# Fitting an antibody to a DUF7320 domain-containing protein

The surface that our antibody covered, on a DUF7320 domain-containing protein, was a patchwork of loops and strands. One loop displayed aromatic side chains, another offered a glycine and a threonine, and further along lay a glutamate and a hydrophobic tail.

Here is the target: MLSDAKFSHDEFIAKVKIFAQEVANRVPGSKVTLRRESSFNYVDAYIITVNNGKSNQHTQLALTGTGQVEMTNILGHI

And here is the starting Fv, with its heavy and light variable domains: VH: EVQLVESGGGLMRPGGSLKLSCAASGFTLSKYSMSWVRQTPEKRLEWVAYIFYYDNRTYYADTEKGRFTISRDNAKNTLYLQLSSLKIEDTAMYYCVRDSSDSPYFEYWGQGTSVTVSS VL: DIKMTQSPSSMYASLGERVTFTCKASQDIIFKLSWFQQRPGKSPKTLIYRASNLADGVPSRFSGSGSGQDYSLTISSLEYEDMGVYFCLQDNTVPLTFGGGTKLELK

Backbone model:
């Protein structure tokens, strides 16, 4: 279990918020926003957007039905 | 061994209703997300409906909104597609598809059941 | 809706050739792309999921790659049994959408 982390929905929400805060701390002056995403095959998902004054970088965090958290950097047009 | 066997297709008139069945064997159907996919006479593949294993949320293609219903009977290990208000454009081979539990990748496809709608 | 474009609609190749299929999405689908093979008279069969993962029982001559909006399927050395139509599918956004398919014919 410790080596195969599985998350409850509440733990996932906490992980999303912690991740966003860590990104904000690491990139001073950036604007970090969270957007809950409609999902058909995930328990829940969020898009984290980091704006550094010139561009946006998007990351999806998603909770699967088996308790895994998937992280995907979004490239290209969304 | 995983098997998916569709049945219940046939020749129908426009406006009719039909219930397709997909008998699953070799796995517990309720532990997997399932889809219906159809192939038109022009050989295009069209996704029709999806049921999420985790909480049984359902999703439908826009063209079938309100006319089709995906459901399952876990005791019979069987997936269903209820077709209502049939149109000529619904003519297709209908496939039952088992998705993965974490991401739809349509890992197993049935043999299909044929639906023909003509006046 | 996300449009999936496969072009051309057919191609010809010789046994042993390297063959590449392409699939373009109208927006980023985050690797949520699968490839399918349909042999004449058969149900579709899944080859690749999540852009690059080989499905069980699929020969290693098949591989997938790509990101964002642009994805490819490659057969490293074409064999006789590879004849058929190849489809891509995105599962990022409802409605799930297939490409129009590319028919592969042997010379």
């Amino acid at each position: 279990m410790l080596s195969d982390a599985k998350f409850s929905h509440d733990e996932f929400i906490a992980k999303v918020k912690i991740f966003a805060q860590e990104v904000a701390n690491r990139v001073p002056g950036s604007k970090v926003t969270l957007r809950r995403e409609s999902s058909f095959n995930y328990v829940d998902a969020y898009i984290i957007t980091v704006n550094n004054g010139k561009s946006n970088q998007h990351t999806q965090l998603a909770l699967t039905g088996t308790g895994q958290v998937e992280m995907t950097n979004i490239l290209g047009h969304i | 061994e995983v098997q998916l066997v569709e049945s219940g297709g046939g020749l129908m008139r426009p406006g009719g209703s039909l219930k397709l069945s997909c008998a699953a064997s070799g796995f517990t159907l309720s532990k997997y997300s399932m889809s219906w996919v159809r192939q038109t006479p022009e050989k295009r593949l069209e996704w029709v409906a999806y049921i999420f294993y985790y909480d049984n949320r359902t999703y439908y293609a826009d063209t079938e909104k309100g006319r089709f219903t995906i459901s399952r009977d876990n005791a019979k290990n069987t997936l269903y597609l209820q077709l209502s208000s049939l149109k000529i454009e619904d003519t297709a081979m209908y496939y039952c598809v088992r998705d993965s539990s974490d991401s739809p990748y349509f890992e197993y496809w049935g043999q299909g059941t044929s639906v023909t709608v003509s006046s | 809706d996300i449009k999936m474009t496969q072009s051309p609609s057919s191609m010809y190749a010789s046994l042993g050739e390297r063959v590449t299929f392409t699939c373009k999405a109208s927006q980023d689908i985050i690797f949520k792309l699968s490839w399918f093979q349909q042999r004449p008279g058969k149900s579709p069969k899944t080859l690749i999921y999540r852009a690059s993962n080989l499905a069980d029982g699929v020969p290693s001559r098949f591989s997938g790659s790509g990101s964002g909006q642009d994805y490819s399927l490659t057969i490293s050395s074409l064999e006789y049994e590879d004849m058929g139509v190849y489809f891509c599918l995105q599962d990022n956004t409802v409605p799930l959408t297939f490409g129009g398919g590319t028919k592969l014919e042997l010379k």

Structures and outcomes alike were computed rather than measured, with each swap judged from its predicted interface. Numbering runs sequentially along each chain, and I will mark binder residues as heavy or light.

At the start, heavy Y50, Y59 and P104 and light V94 and L96 surrounded the target's F40. Heavy F52 lay against target N41 and Y42, heavy Y53 and Y54 covered target G65, and light R50 formed a salt bridge with target E70. Each variant was made from the best design so far, which I will call the working design.

## Heavy Y50F+F52W

Taken as a pair, heavy Y50F+F52W appeared to disfavor predicted binding. The original rings had rested on target F40, N41 and Y42. With a hydroxyl removed from one and the other enlarged, the antibody could not be placed reliably, and we cannot tell which swap was responsible.

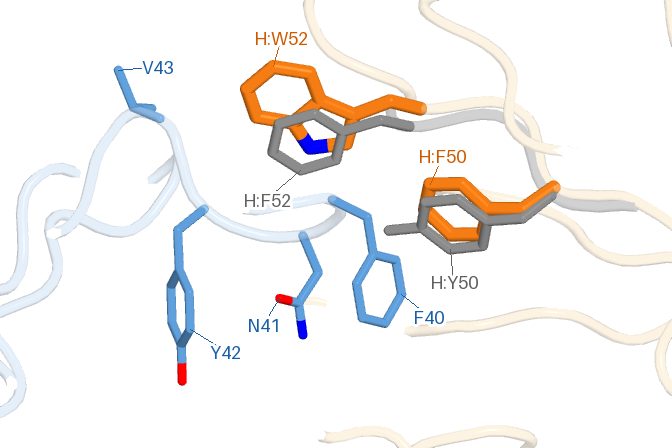
Heavy Y50F+F52W is laid onto the earlier pose, with old side chains gray, new ones orange and target F40, N41, Y42 and V43 blue. The close-ups each come from a single predicted structure, whose polar contacts are dashed; the description keeps to bonds found in a majority of the models.

## Heavy Y53N+D102S

Heavy Y53N+D102S, in CDR-H2 and CDR-H3, left predicted binding about as it was. Heavy N53 still touched target G65 but lacked the tyrosine's hydrogen bonds to the backbone of target G65 and T66. Heavy S102 lost the aspartate's bond to target T66, while heavy F52 gained contact with target G65. The starting design stayed in place.

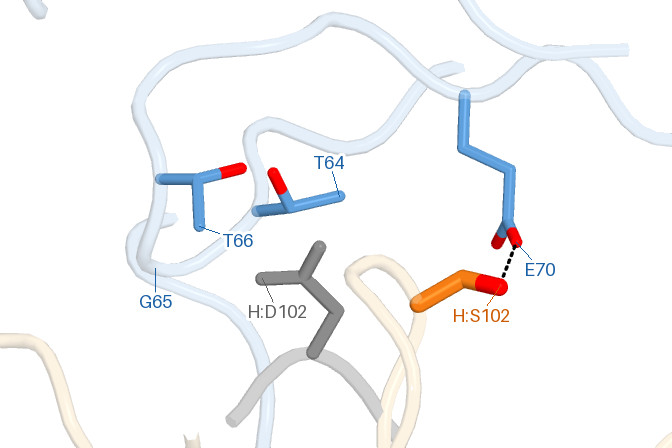
Heavy D102S is shown with target T64, G65, T66 and E70.

## Heavy Y53K

In the heavy Y53K variant, modelled binding was weaker than in the working design. A flexible, charged lysine replaced the ring on target G65, and no dependable pose emerged. Perhaps that uncharged patch offered little to compensate a positive charge.

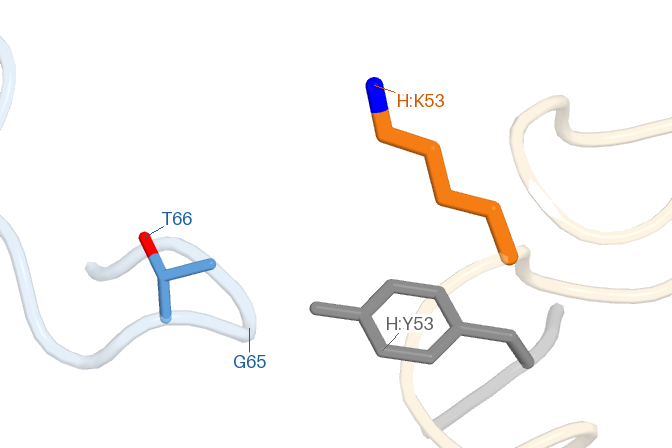
Heavy Y53K is shown with target G65 and T66.

## Heavy F52N+Y59M + light D28W

Taken together, heavy F52N+Y59M + light D28W appeared to disfavor computed binding. The heavy swaps removed rings from the target's F40 to Y42 loop, and the light swap replaced an aspartate that had hydrogen-bonded to the backbone of target L75. The new pose was too uncertain to interpret.

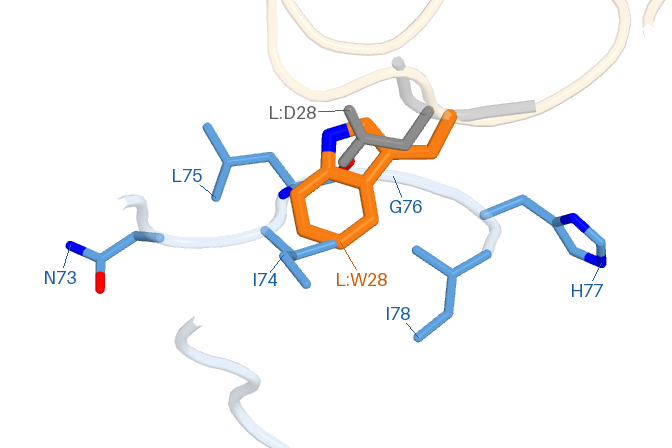
Light D28W is overlaid on the earlier pose beside target N73 through I78.

## Heavy F52S + light R50Y+D91Y

Spanning both chains, heavy F52S + light R50Y+D91Y was predicted to weaken binding. It removed the ring against target N41 and Y42 and the charge paired with target E70, while light D91 had only grazed target F40. Either loss could have mattered, but there was no trustworthy pose to inspect.

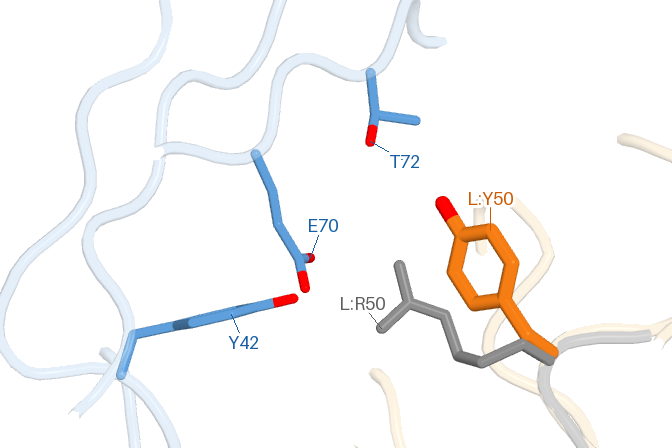
Light R50Y is overlaid on the earlier pose beside target Y42, E70 and T72.

## Heavy F52H

With heavy F52H, expected binding was weaker than in the working design, and the antibody's placement was again uncertain. This time the position was tested alone. Histidine is smaller and more polar than phenylalanine, which suggests that the surface of target N41 and Y42 preferred a nonpolar ring.

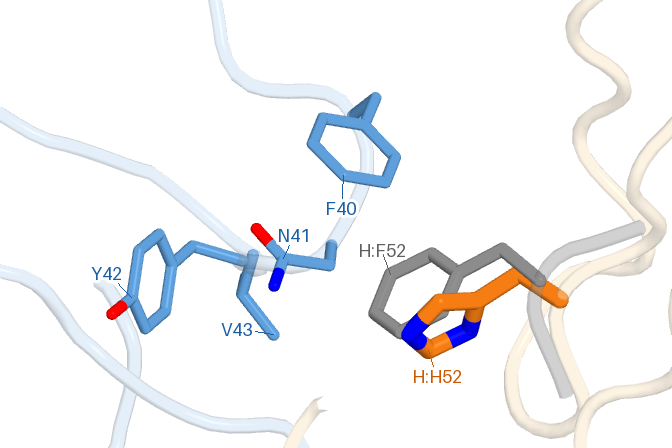
Heavy F52H is overlaid on the earlier pose beside target F40 through V43.

## Heavy Y53N

Taken on its own, heavy Y53N appeared to favor predicted binding, and it entered the working design. Asparagine kept the contact with target G65 while giving up the tyrosine's hydrogen bonds. Around it, heavy F52 reached target G65, the backbone of heavy S101 bonded to target T66 in place of heavy D102, and heavy S103 bonded to target E70.

The smaller residue may have let its neighbors settle closer. Recall that the same swap brought no gain alongside heavy D102S, so that serine probably cancelled the benefit.

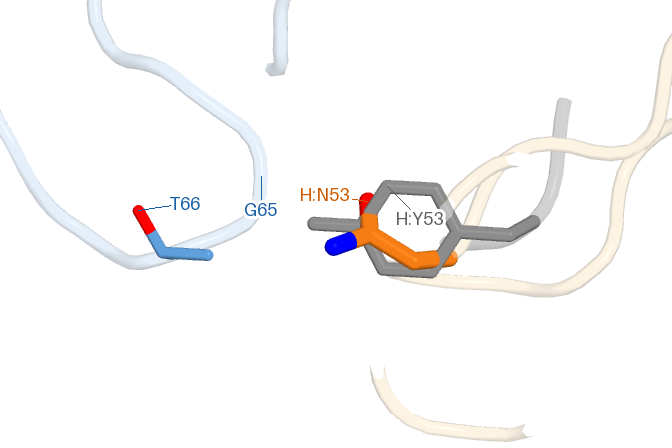
Heavy Y53N is shown with target G65 and T66.

## Heavy D102N + light N92Y+T93K

In the CDR3 loops, heavy D102N + light N92Y+T93K strengthened predicted binding, and all three swaps were carried forward. The old residues had hardly reached the target. Now heavy N102 lay against target L2, light Y92 packed against and hydrogen-bonded to target E37, and light K93 formed a salt bridge with that same glutamate. Light K32 also gained bonds to target Y42 and E70.

Removing a negative charge and adding a positive one plausibly suited these glutamates, though no single swap can take the credit.

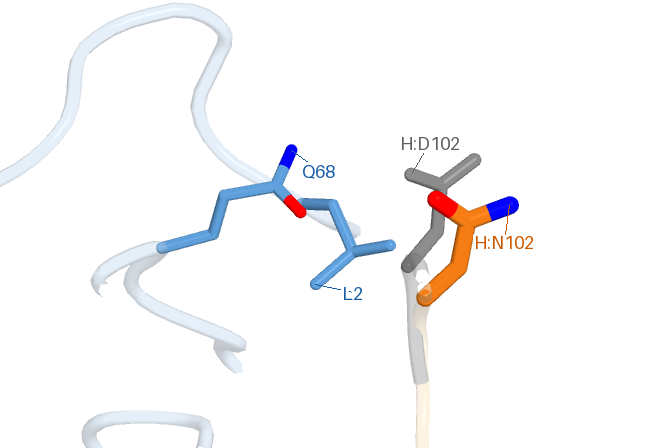
Heavy D102N is shown with target L2 and Q68.

## Heavy Y54W + light D91Y+V94I

In the heavy Y54W + light D91Y+V94I variant, modelled binding was far weaker than in the working design. Heavy W54 and light I94 kept their predecessors' partners, but light Y91 lost a backbone hydrogen bond to target N41. Heavy N53, S101 and P104 also let go of target G65, T66 and Y42, respectively. Despite some new packing elsewhere, the added bulk may have displaced the loops.

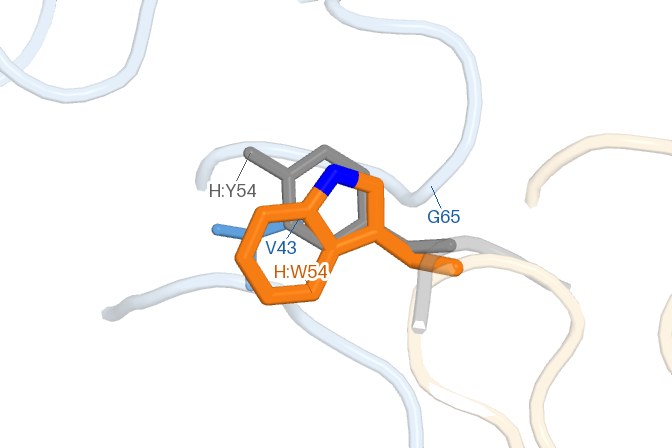
Heavy Y54W is shown with target V43 and G65.

## Heavy N102Y

By itself, heavy N102Y appeared to disfavor computed binding, so asparagine stayed. Both side chains rested against target L2, and the contacts did not explain the difference.

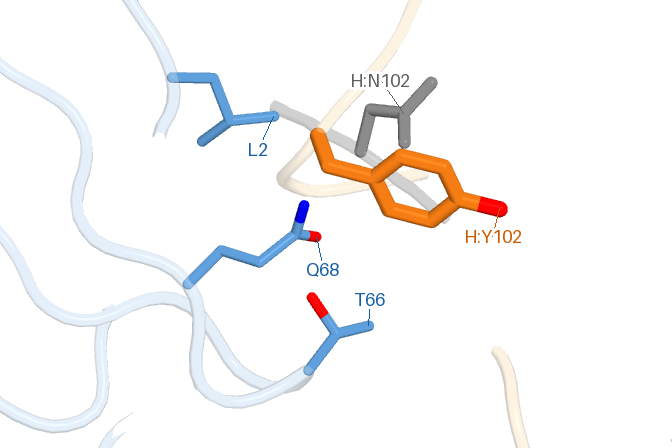
Heavy N102Y is shown with target L2, T66 and Q68.

## Heavy F52Y+S103N

Heavy F52Y+S103N, in CDR-H2 and CDR-H3, greatly weakened predicted binding. Heavy Y52 gained a hydrogen bond to the backbone of target V43 but stopped packing against target V43 and G65. Heavy N103 lost the serine's bond to target E70, and heavy N53, S101 and N102 lost contacts too. A new hydrogen bond was evidently no guarantee of a better fit.

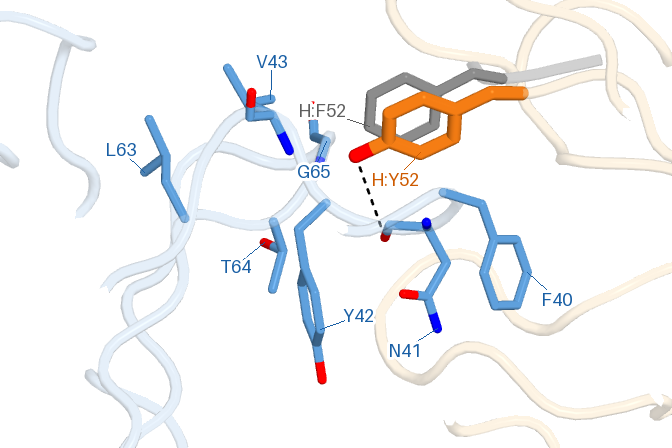
Heavy F52Y is shown with target F40 through V43 and L63 through G65.

## Heavy N102Y+P104Y + light D28H

With heavy N102Y+P104Y + light D28H, expected binding fell far below that of the working design. Heavy Y102 stayed on target L2, and light H28 settled against target I78. Heavy Y104 traded the proline's contact with target Y42 for target T64 and G65, while heavy N53, S101 and S103 lost their holds. Proline may have been bracing CDR-H3, although heavy N102Y had already been unfavorable alone.

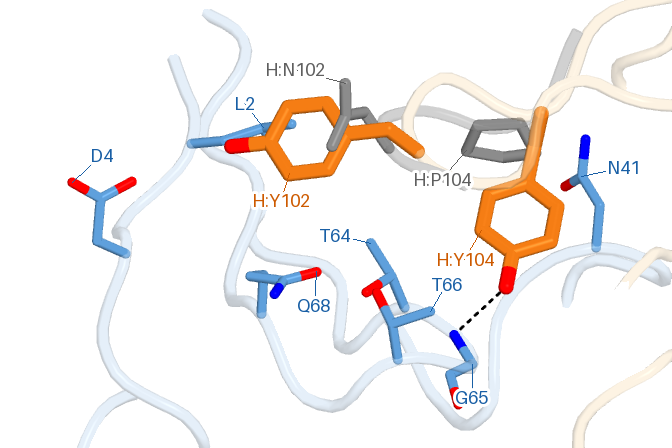
Heavy N102Y+P104Y is shown with target residues including L2, N41, T64 and G65.

## Heavy Y54T+P104L + light F31W

As a group, heavy Y54T+P104L + light F31W appeared to disfavor predicted binding strongly. The swaps removed the ring over target V43 and G65, replaced the proline against target N41 and Y42, and enlarged the ring beside target T72. Without a credible pose, the cause remained open.

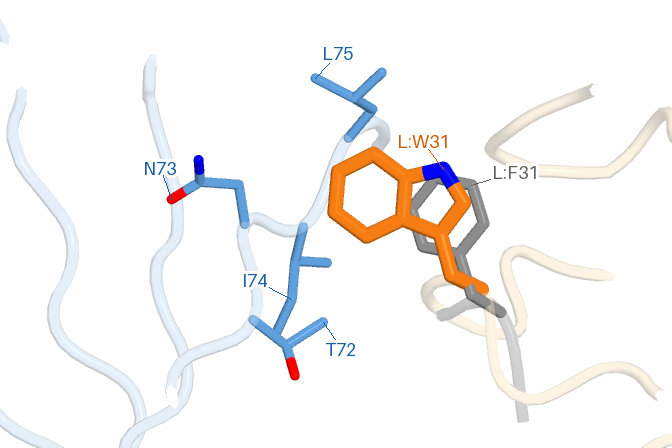
Light F31W is shown with target T72, N73, I74 and L75.

## Heavy S103I + light V94A

Back in the CDR3 loops, heavy S103I + light V94A strengthened modelled binding, and both swaps joined the working design. Heavy I103 exchanged the serine's hydrogen bond to target E70 for packing against target L2 and E70. Light A94 still reached target F40, and light I30 gained contact with target Q60. Isoleucine may have suited the leucine and the glutamate's carbon stem, or alanine may have eased crowding.

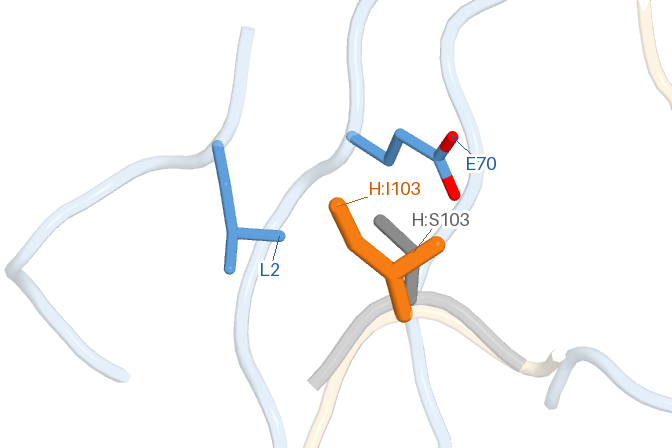
Heavy S103I is shown with target L2 and E70.

## Light A55D+Y92N+A94V

In the light A55D+Y92N+A94V variant, predicted binding was weaker than in the working design. Light position 55 made no lasting target contact either way, and light position 94 stayed on target F40. Light N92, however, lost the tyrosine's hold on target E37, and light K32 lost its bonds to target Y42 and E70. That made the missing tyrosine a likely cause, though it was not tested alone.

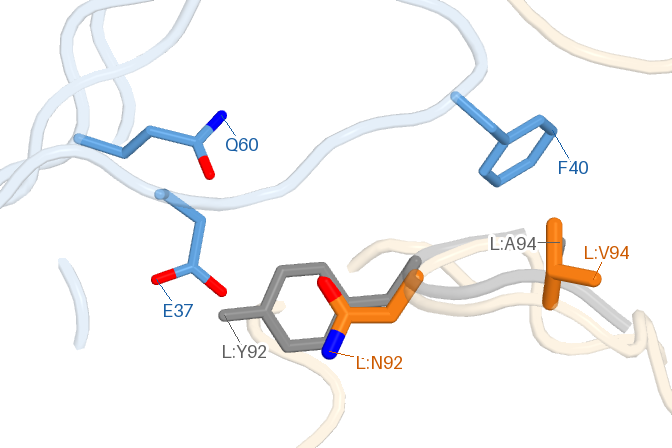
Light Y92N+A94V is shown with target E37, F40 and Q60.

## Heavy Y50H+P104Y + light R50K

Taken together, heavy Y50H+P104Y + light R50K appeared to disfavor computed binding sharply. Heavy H50 still touched target F40 and now hydrogen-bonded to target N41, and light K50 kept the salt bridge with target E70. But both light K50 and heavy Y104 lost their predecessors' contacts with target Y42. Arginine can bridge partners more readily than lysine, which may have been part of the cost.

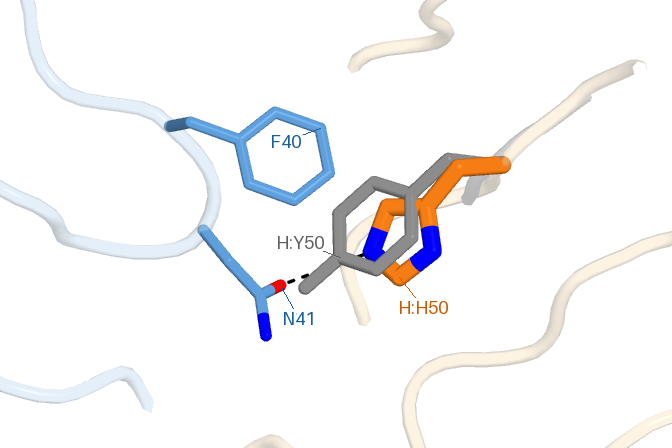
Heavy Y50H is shown with target F40 and N41.

## Heavy S101D + light I29V+L96P

Spread over three loops, heavy S101D + light I29V+L96P strengthened predicted binding and was kept. Heavy S101 had by now been only brushing target T66, and heavy D101 restored the backbone hydrogen bond. Light P96 stayed on target F40, while light position 29 had no consistent target contact before or after. Since the new bond used the backbone, loop shape may have mattered more than the added charge.

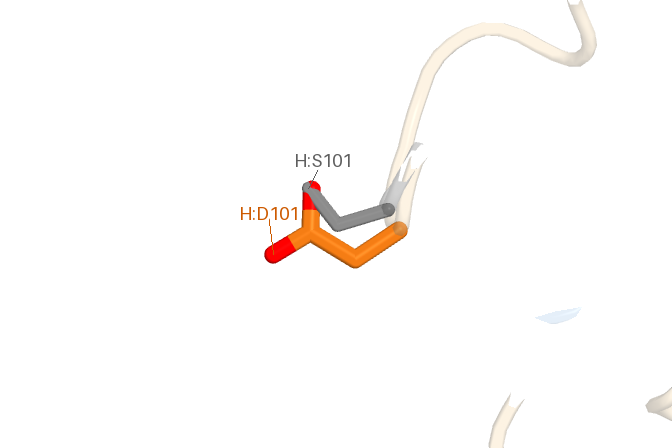
Heavy S101D is shown with no target residue close enough to draw.

## Heavy Y53N+S101D+D102N+S103I + light I29V+N92Y+T93K+V94A+L96P

These accumulated swaps gave the best design overall, with a confidently modelled interface and predicted binding far better than at the start.

Here is its sequence: VH: EVQLVESGGGLMRPGGSLKLSCAASGFTLSKYSMSWVRQTPEKRLEWVAYIFNYDNRTYYADTEKGRFTISRDNAKNTLYLQLSSLKIEDTAMYYCVRDSDNIPYFEYWGQGTSVTVSS VL: DIKMTQSPSSMYASLGERVTFTCKASQDVIFKLSWFQQRPGKSPKTLIYRASNLADGVPSRFSGSGSGQDYSLTISSLEYEDMGVYFCLQDYKAPPTFGGGTKLELK

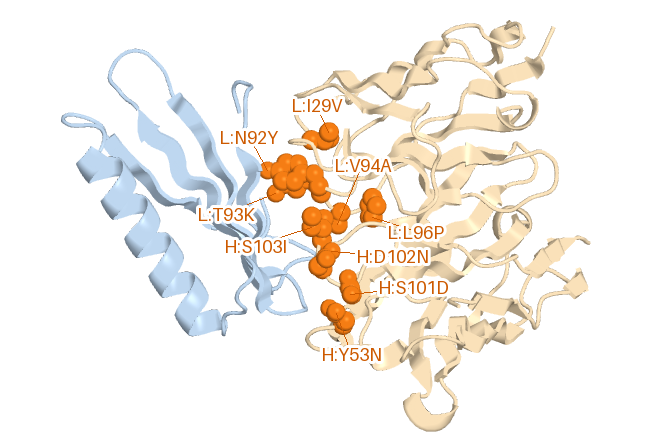
The whole final complex is shown with the target pale blue, the binder pale orange and the side chains that differ from the start as orange spheres.

So what did this target want from a binder? Along the target's F40 to V43 stretch and G65, the predictions favored aromatic rings at heavy 50, 52, 54 and 59, with compact residues nearby: heavy N53 and P104, and light A94 and P96.

The target's glutamates were best served by positive and hydrogen-bonding partners. Light K32 and R50 each linked target E70 and Y42, while light Y92 and K93 held target E37. In CDR-H3, the favored arrangement bonded the backbone of heavy D101 to target T66 and set heavy N102 and the hydrophobic heavy I103 against target L2.

The predictions argued against lysine at heavy 53 and tyrosine at heavy 102. Every variant that replaced heavy Y50, F52, Y54 or P104, or light R50 or D91, also lost ground, although among these only heavy F52 was changed alone. On this surface, they favored keeping that core, complementing the glutamates and avoiding extra bulk around the target's aromatic loop.